# Antibody Substitutions Against a Pentatricopeptide Repeat Protein

The target is pentatricopeptide repeat-containing protein At5g15300-like, from Petrosaviidae.

Target sequence: MIRKSRRKREHAEIWPWCRSLRALRQIHGLMVVRGFLSDPSTLRELIFCSAISIPFAMPYALQLFDQIPHPDLFIWNTVIRGAAHTATPLDAVSLFSRMELSGARPNKLTFPFLLRACTKLSSPFLGSQFHSKILKLG

Starting antibody Fv, numbered sequentially along each chain: VH: QVQLQESGPGLVAPSQSLSITCTVSGFLRIRSNVNWVRQPPGKGLEWLGMIIVLEFTDYNSALKSRLSISKDNSKSQVFLKMNSLHTDDTARYYCARVVNAKTRYWGQGTTLTVSS VL: DIVLTQSPASLSASVGETVTITCRASGNIKKYLAWYQQKQGKSPQLLVYYASKLADGVPSRFSGSGSGTQYSLKINSLQPEDFGSYYCQHLYSLPSTFGGGTKLEIK

Predicted starting complex, target first:
Amino acid sequence: MIRKSRRKREHAEIWPWCRSLRALRQIHGLMVVRGFLSDPSTLRELIFCSAISIPFAMPYALQLFDQIPHPDLFIWNTVIRGAAHTATPLDAVSLFSRMELSGARPNKLTFPFLLRACTKLSSPFLGSQFHSKILKLG
Amino acid sequence: QVQLQESGPGLVAPSQSLSITCTVSGFLRIRSNVNWVRQPPGKGLEWLGMIIVLEFTDYNSALKSRLSISKDNSKSQVFLKMNSLHTDDTARYYCARVVNAKTRYWGQGTTLTVSS
Amino acid sequence: DIVLTQSPASLSASVGETVTITCRASGNIKKYLAWYQQKQGKSPQLLVYYASKLADGVPSRFSGSGSGTQYSLKINSLQPEDFGSYYCQHLYSLPSTFGGGTKLEIK
Repeated sequence: MIRKSRRKREHAEIWPWCRSLRALRQIHGLMVVRGFLSDPSTLRELIFCSAISIPFAMPYALQLFDQIPHPDLFIWNTVIRGAAHTATPLDAVSLFSRMELSGARPNKLTFPFLLRACTKLSSPFLGSQFHSKILKLG
Repeated sequence: QVQLQESGPGLVAPSQSLSITCTVSGFLRIRSNVNWVRQPPGKGLEWLGMIIVLEFTDYNSALKSRLSISKDNSKSQVFLKMNSLHTDDTARYYCARVVNAKTRYWGQGTTLTVSS
Repeated sequence: DIVLTQSPASLSASVGETVTITCRASGNIKKYLAWYQQKQGKSPQLLVYYASKLADGVPSRFSGSGSGTQYSLKINSLQPEDFGSYYCQHLYSLPSTFGGGTKLEIK
């Protein structure tokens, strides 16, 4: 917890303002010109804002996500969560397939939103498969 | 190592359009984080704009109506387009990449001359 | 848009002298200011970021300072390779802008 890097502290106050697509685009551009996209915490915040906090911004999140060569587990879980809440929840299942093909290892936080997506898709078969994967983590 | 290479037409007539290509190579990074800067002969640096994600750009306020920045991620290329060229647009055009707060790479630039 | 006013526009100095270049912003830029050196015919090179932090490989005779709207680049004990043009750039808001530049010439 203690003191964070000065750069991380400098931007802590900006993320609550990331409440609209317009604000997201401005904040994102500032992070680029200041050189903060190399910082994983910046990428996590941008993904979270676009996939979760801002309504109807999932297309933006996916464009950013596609630019990240090695997304961490938080980023994977966040885009899966965001996709599960769109009008096309099958996208969350597709993202999970991409996650596994990439060699990223899901954790217990990966599955709750996949199970919600399965309910929206009326697919008990997929739900059963995800429950089996959860038990294997356990 | 990161390399940036600008290529463009060199000489263009007034009222025509410009297209300059920045080809980006090097180590792992966000592909769309290139900035465009120009420098008229004997004058200072002028920031032109950037593309952040595929369809989101930000431009110099005075030039906004004439500028368009786009990219092709499959070729690692970023394009600067400018319409309605004027002799005042004669300059060296650079693309530049910010890797992190302390590391910035610039291409060598390409000269555009707007002359009849 | 934030306007950066650099002064002086040009400066003559001898090797071994100490010089200071200033950059004044039209609004508070909270130390989001970079300094660049540009030698004749070359691309700009980053010297200072976040007002006071030296980029990799930059000699310690360079130093940046300032806060709010007032910023400075100081070059101690000028060397022959230090002559050229210097630019400040703010990274506080978009669009970003550069100062007008300072040409540093040998006396």

All structures and outcomes here are model predictions, untested by experiment.

## The light chain around target Arg34

Light Tyr32 rests against target His11 and Arg34, and light Tyr92 hydrogen-bonds to Arg34 through the backbone. Does changing both light tyrosine 32 and tyrosine 92 to arginine help or hurt predicted binding?

It hurts greatly, and the model cannot place the antibody reliably. Two added positive charges probably repel target Arg34.

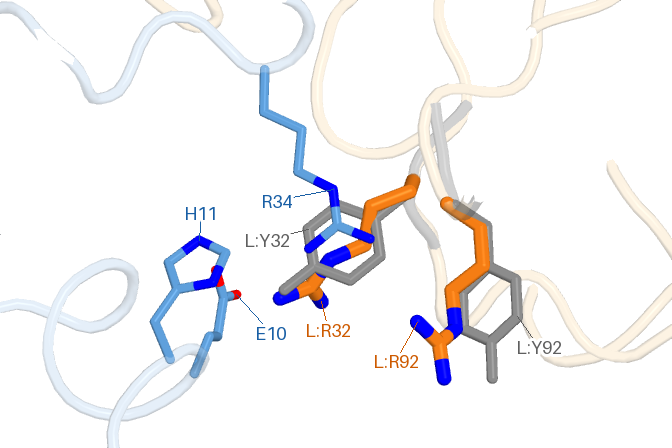
Light tyrosines 32 and 92 to arginine, overlaid on the earlier pose near target Glu10, His11 and Arg34, with old side chains gray, new ones orange and target residues blue. The close-ups each come from a single predicted structure, whose polar contacts are dashed; the text goes by what most predictions agree on, which may be fewer bonds.

The next trial changes heavy isoleucine 52 to leucine, and light tyrosine 32 to tryptophan, leucine 91 to glutamine and leucine 94 to arginine. Besides Tyr32's contacts, heavy Ile52 covers target His28 and Gly29, and the light leucines share target Val33. Can you tell whether the variant gains or loses affinity?

It loses much of its predicted affinity and has no dependable pose. Polar replacements for the leucines may suit the nonpolar helix surface poorly, though no substitution is isolated.

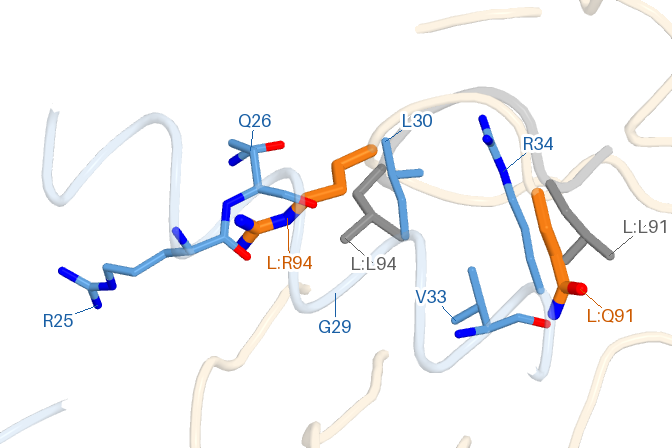
Light leucine 94 to arginine and leucine 91 to glutamine, overlaid near target Gly29, Leu30, Val33 and Arg34.

Take heavy arginine 31 to proline and phenylalanine 56 to leucine, with light tyrosine 32 to threonine and tyrosine 92 to isoleucine. Heavy Arg31 grazes target Gln67, heavy Phe56 lies against target Arg25, and both tyrosines meet target Arg34. Would the complex be more or less stable?

Far less stable, the model predicts. Its placement is too uncertain to show which of the four substitutions is responsible.

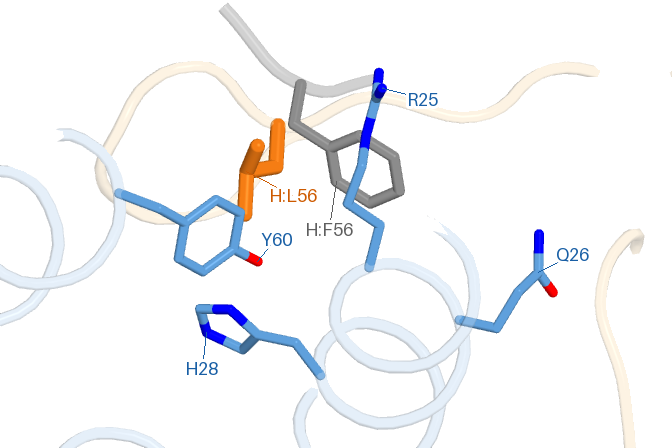
Heavy phenylalanine 56 to leucine, overlaid near target Arg25, Gln26, His28 and Tyr60.

Heavy Asn100 brushes target Gly35 and Ser38, while light Tyr32 lies on target His11 and Arg34. Does heavy asparagine 100 to leucine, with light tyrosine 32 to glutamate, help or hurt?

It hurts predicted binding badly, leaving no trustworthy pose. Glutamate could in principle pair with target Arg34, but it may be a poor replacement for a ring's broad surface.

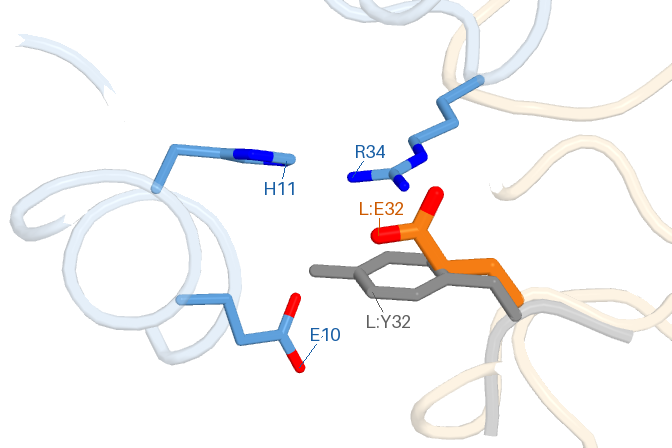
Light tyrosine 32 to glutamate, overlaid near target Glu10, His11 and Arg34.

Heavy Arg29 only skims target Gln67. With heavy arginine 29 to isoleucine and light tyrosine 32 to isoleucine, again at target His11 and Arg34, is affinity gained or lost?

Predicted affinity falls steeply, and the pose is again unresolved. Every variant so far has removed light Tyr32, suggesting that it matters, although other substitutions always accompany its loss. The starting design remains the current lead.

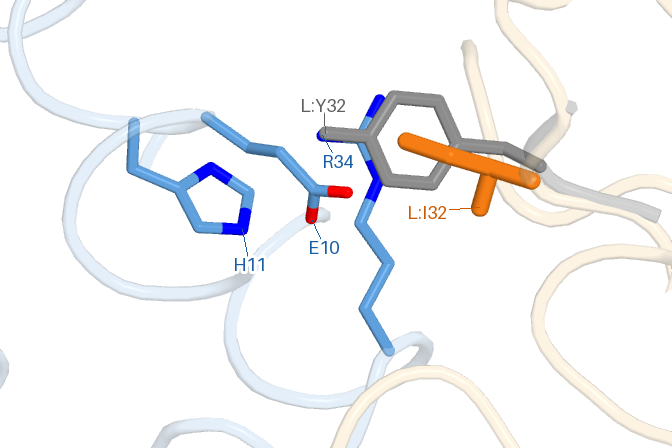
Light tyrosine 32 to isoleucine, overlaid near target Glu10, His11 and Arg34.

## The central helix and neighboring loop

Heavy Ala101 sits at the fringe of target Arg34 and Gly35, and light Tyr92 has its backbone bond to Arg34. If heavy alanine 101 to proline and light tyrosine 92 to glutamate went in, would the complex be more or less stable?

More stable, by prediction, and both substitutions enter the current lead. Light Glu92 keeps the backbone bond and adds a salt bridge to target Arg34. Heavy Pro101 nestles against target Arg7 and Phe36, and heavy Val98 reaches target Gly35. Charge pairing and a stiffer, better-packed loop may both contribute.

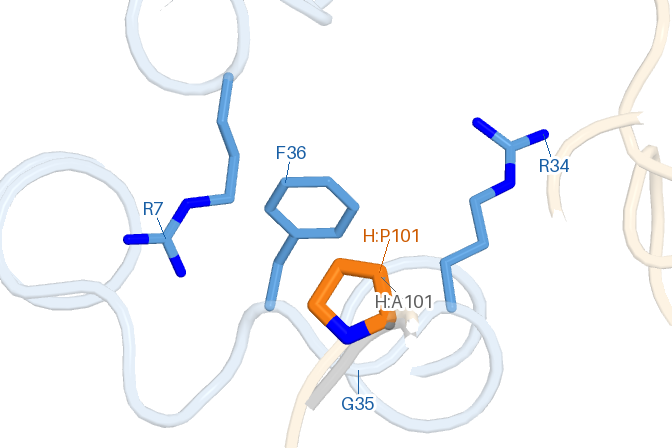
Heavy alanine 101 to proline beside target Arg7, Arg34, Gly35 and Phe36.

Heavy Asn33 touches target Val32, and heavy Ile52 covers target His28 and Gly29. Does heavy asparagine 33 to tyrosine, with isoleucine 52 to leucine, help or hurt?

It helps predicted binding, and both join the current lead. Heavy Tyr33 spans target His28, Val32 and Leu37 and hydrogen-bonds to His28, while heavy Leu52 extends to target Arg25. A large ring with a polar tip seems well suited to this partly nonpolar patch, though the pair shares the credit.

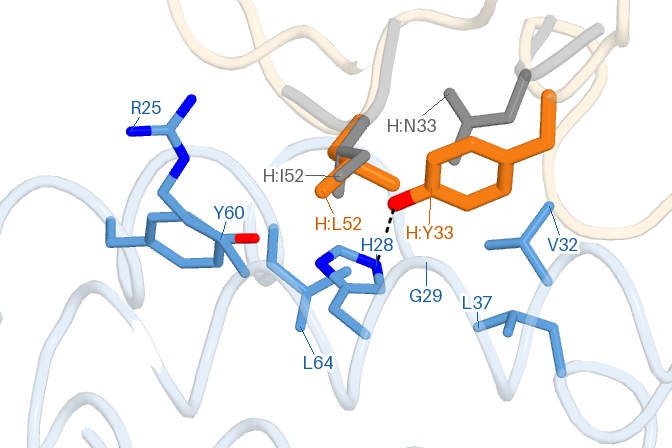
Heavy isoleucine 52 to leucine and asparagine 33 to tyrosine near target Arg25, His28, Gly29, Val32 and Leu37.

In the current lead, heavy Tyr33 hydrogen-bonds to target His28 and light Tyr32 to target His11. Tell me, does heavy tyrosine 33 to isoleucine, with light tyrosine 32 to asparagine, gain or lose affinity?

It loses heavily in the prediction. Heavy Ile33 keeps only target Val32, and light Asn32 only target Arg34. Both histidine bonds vanish, presumably because the smaller residues lack tyrosine's reach.

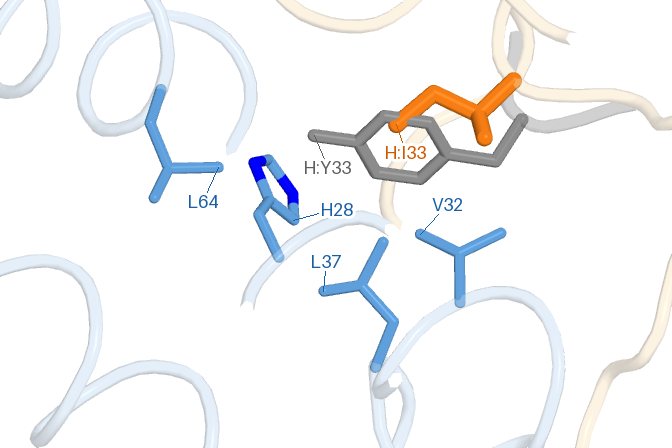
Heavy tyrosine 33 to isoleucine near target His28, Val32, Leu37 and Leu64.

## The edges of the interface

Consider heavy isoleucine 30 to methionine, leucine 54 to valine and aspartate 58 to asparagine, plus light leucine 94 to asparagine. Heavy Ile30 meets target Gln67, Leu54 makes a backbone bond to target Gln63, and Asp58 grazes target Arg25 and Gln26. Light Leu94 covers target Gly29 and Val33. Would the complex be more or less stable?

It is predicted to be much less stable, with no reliable placement. As in the second trial, a polar residue replaces light Leu94, so lost hydrophobic packing is one possible cause.

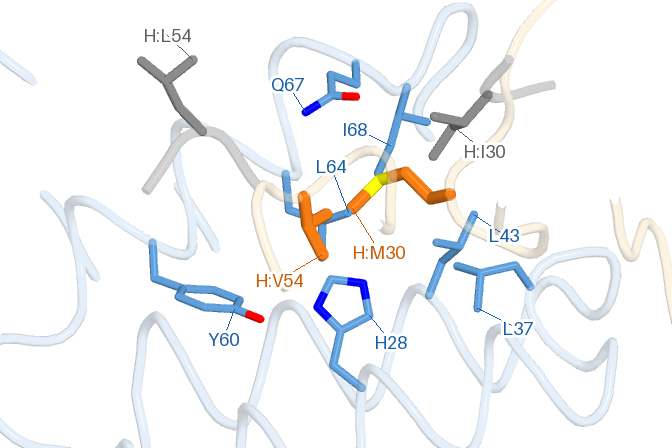
Heavy isoleucine 30 to methionine and leucine 54 to valine, overlaid near target Leu37, Tyr60, Leu64 and Gln67.

Heavy Glu55 skims target Gln63, heavy Phe56 now rests on target Leu21 and Tyr60, and light Lys30 and Tyr50 have no consistent partners. Does it help or hurt to combine heavy glutamate 55 to asparagine and phenylalanine 56 to valine with light lysine 30 to arginine and tyrosine 50 to arginine?

It helps in the model, and all four pass into the current lead. Light Arg30 forms a salt bridge with target Glu13, despite lying near the positive Arg34, and light Arg50 forms one with target Glu10. Heavy Val56 settles against target Arg25, while heavy Asn55 makes no lasting contact. Engaging the two glutamates is the likeliest benefit.

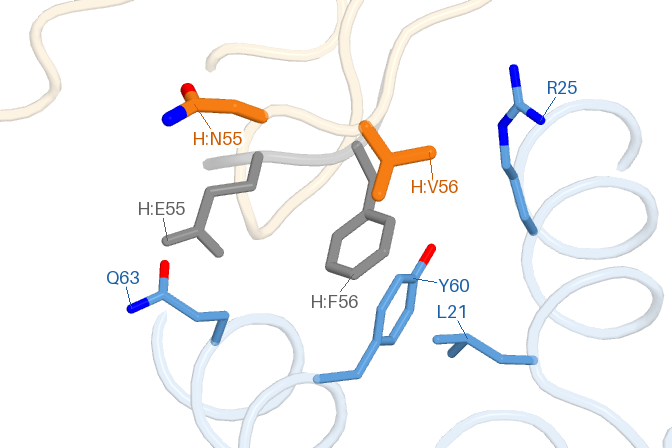
Heavy phenylalanine 56 to valine and glutamate 55 to asparagine near target Leu21, Arg25, Tyr60 and Gln63.

Next come heavy isoleucine 30 to tyrosine, valine 99 to threonine and asparagine 100 to tyrosine, plus light tyrosine 32 to histidine. Heavy Ile30 and Asn100 make only glancing contacts, heavy Val99 has a backbone bond to target Ser38, and light Tyr32 hydrogen-bonds to target Glu10 and His11. Is affinity gained or lost?

Predicted affinity is lost. Heavy Tyr30 packs against target Leu37 and Gln67, heavy Tyr100 meets target Ser38, and light His32 bonds to target Arg34. These additions apparently fail to offset the lost bonds to target Glu10, His11 and Ser38.

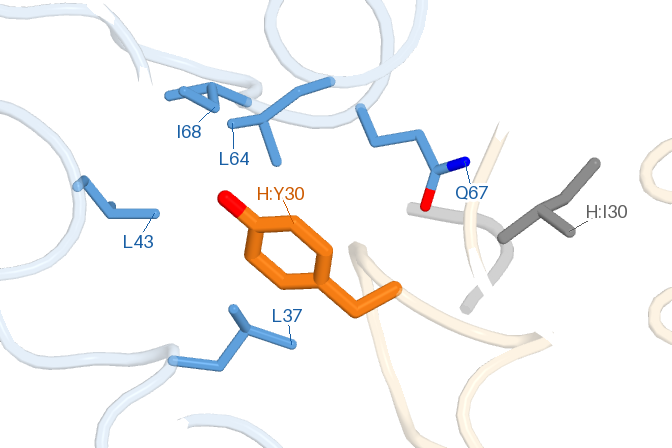
Heavy isoleucine 30 to tyrosine near target Leu37, Leu64 and Gln67, with the old binder overlaid on the new pose.

## Contacts across both chains

Suppose the changes are heavy tyrosine 33 to asparagine and proline 101 to serine, with light arginine 50 to tyrosine and leucine 91 to histidine. Heavy Tyr33 holds target His28, Val32 and Leu37, and Pro101 covers target Gly35 and Phe36. Light Arg50 pairs with target Glu10, and Leu91 contacts target Val33 and Arg34. Would the complex be more or less stable?

Far less stable, according to the model, and the antibody shifts. Heavy Asn33 retains only target Val32, and heavy Ser101 hardly reaches the target. The Glu10 salt bridge and light 91's backbone bond to Arg34 disappear. Several anchors probably fail together.

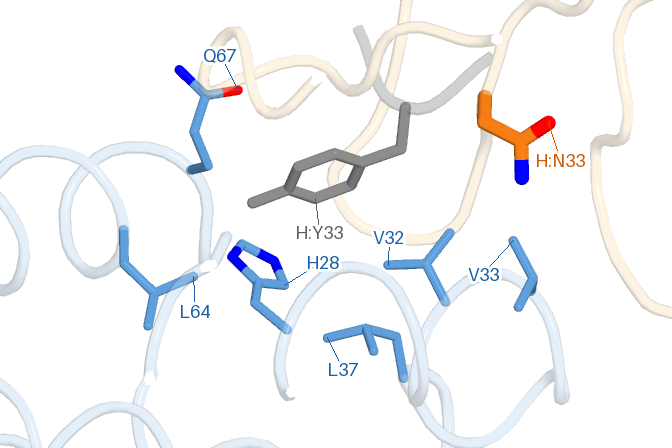
Heavy tyrosine 33 to asparagine near target His28, Val32, Val33 and Leu37.

Heavy Arg29 and Ile30 both brush target Gln67, and Arg29 also skims target Pro69. Does heavy arginine 29 to leucine, with isoleucine 30 to serine, help or hurt?

Neither: predicted binding is about the same, and the current lead stays. Heavy Leu29 has no regular partner and heavy Ser30 still grazes target Gln67, suggesting that these positions contribute little.

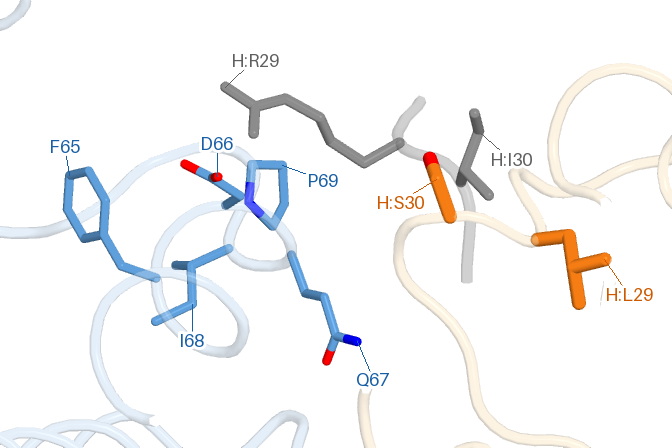
Heavy isoleucine 30 to serine and arginine 29 to leucine near target Asp66, Gln67, Ile68 and Pro69.

Heavy Leu52 lies over target His28 and Gly29, while heavy Arg29 is peripheral. Can you tell whether heavy arginine 29 to asparagine, with leucine 52 to threonine, gains or loses affinity?

It loses predicted affinity. The pose shifts, heavy Thr52 meets target Val32, heavy Asn29 has no stable contact, and heavy Tyr33 lets go of target His28 and Leu37. Since position 29 has just tolerated a change, the smaller, polar threonine is the likelier cause.

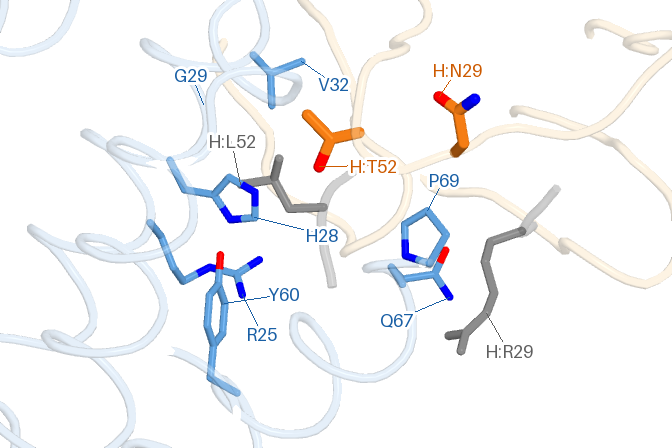
Heavy leucine 52 to threonine and arginine 29 to asparagine with target His28, Gly29, Val32, Gln67 and Pro69.

Heavy Val56 rests on target Arg25, next to Leu52's patch on target His28 and Gly29. With heavy leucine 52 to glutamine and valine 56 to glutamate, would the complex be more or less stable?

Much less stable in the prediction. Heavy Glu56 gains a salt bridge to target Arg25, but heavy Gln52 scarcely meets the helix, the antibody moves, and heavy Tyr33 again loses target His28 and Leu37. Nonpolar packing at position 52 may help hold the whole pose.

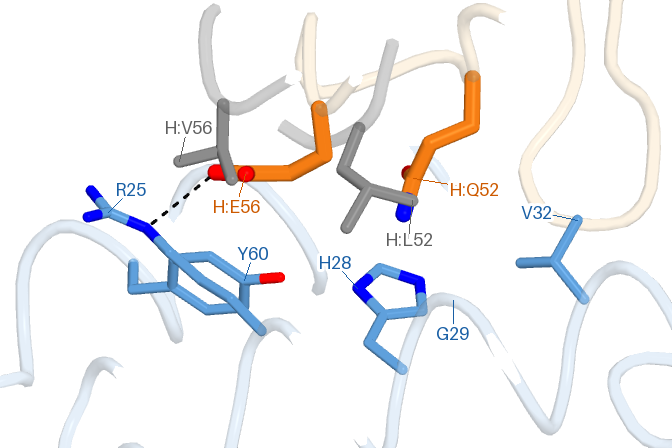
Heavy leucine 52 to glutamine and valine 56 to glutamate near target Arg25, His28, Gly29 and Val32.

Heavy Pro101 sits on target Gly35 and Phe36, and light Arg50 pairs with target Glu10. Does heavy proline 101 to alanine, with light arginine 50 to tyrosine, help or hurt?

It hurts predicted binding. Heavy Ala101 touches target Arg34, and light Tyr50 lies against target Arg3 and Arg7 and bonds to Arg6. However, the salt bridge is gone, and a shifted pose pulls heavy Tyr33 off target His28. Either reversal, or both, could be responsible.

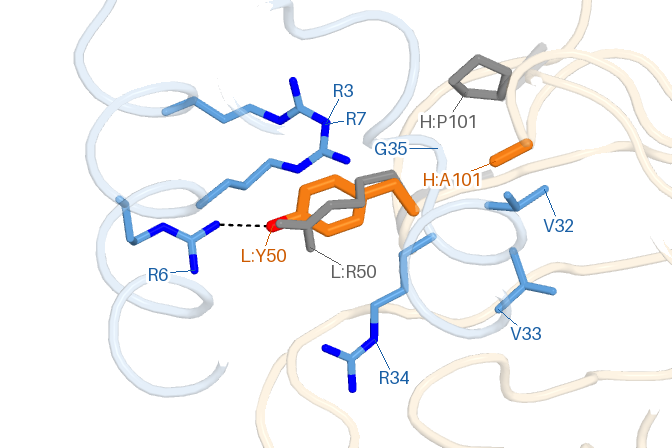
Heavy proline 101 to alanine and light arginine 50 to tyrosine near target Arg3, Arg6, Arg7, Arg34 and Gly35, with the old binder overlaid on the new pose.

## The whole interface

The best design comes from the tenth trial, with a confidently modelled interface and far better predicted binding than the start. It carries heavy Tyr33, Leu52, Asn55, Val56 and Pro101, and light Arg30, Arg50 and Glu92.

Final sequence: VH: QVQLQESGPGLVAPSQSLSITCTVSGFLRIRSYVNWVRQPPGKGLEWLGMILVLNVTDYNSALKSRLSISKDNSKSQVFLKMNSLHTDDTARYYCARVVNPKTRYWGQGTTLTVSS VL: DIVLTQSPASLSASVGETVTITCRASGNIRKYLAWYQQKQGKSPQLLVYRASKLADGVPSRFSGSGSGTQYSLKINSLQPEDFGSYYCQHLESLPSTFGGGTKLEIK

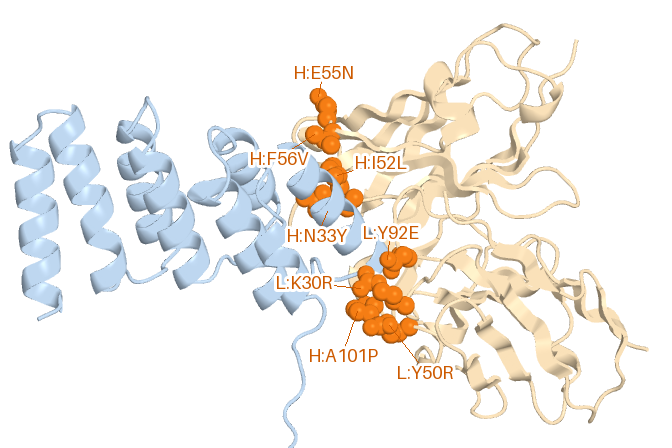
The final complex, with the target pale blue, the binder pale orange and side chains that differ from the start shown as orange spheres.

The predictions favor nonpolar cover for the target helix from His28 to Val33, supplied by heavy Met50 and Leu52 and light Leu91 and Leu94. They favor tyrosines at heavy 33 and light 32, each combining packing with a hydrogen bond to a target histidine. At the adjoining target loop, heavy Pro101 packs against Gly35 and Phe36, and heavy Val99 bonds to Ser38 through the backbone.

The preferred charges are locally matched: glutamate at light 92 for target Arg34, and arginines at light 30 and 50 for target Glu13 and Glu10. Heavy 29 and 30 appear more forgiving.

Because substitutions always come in groups, individual roles remain inferences. Still, the predictions argue against replacing either key tyrosine, putting polar residues at heavy 52 or light 91 and 94, or trading central packing for a peripheral salt bridge.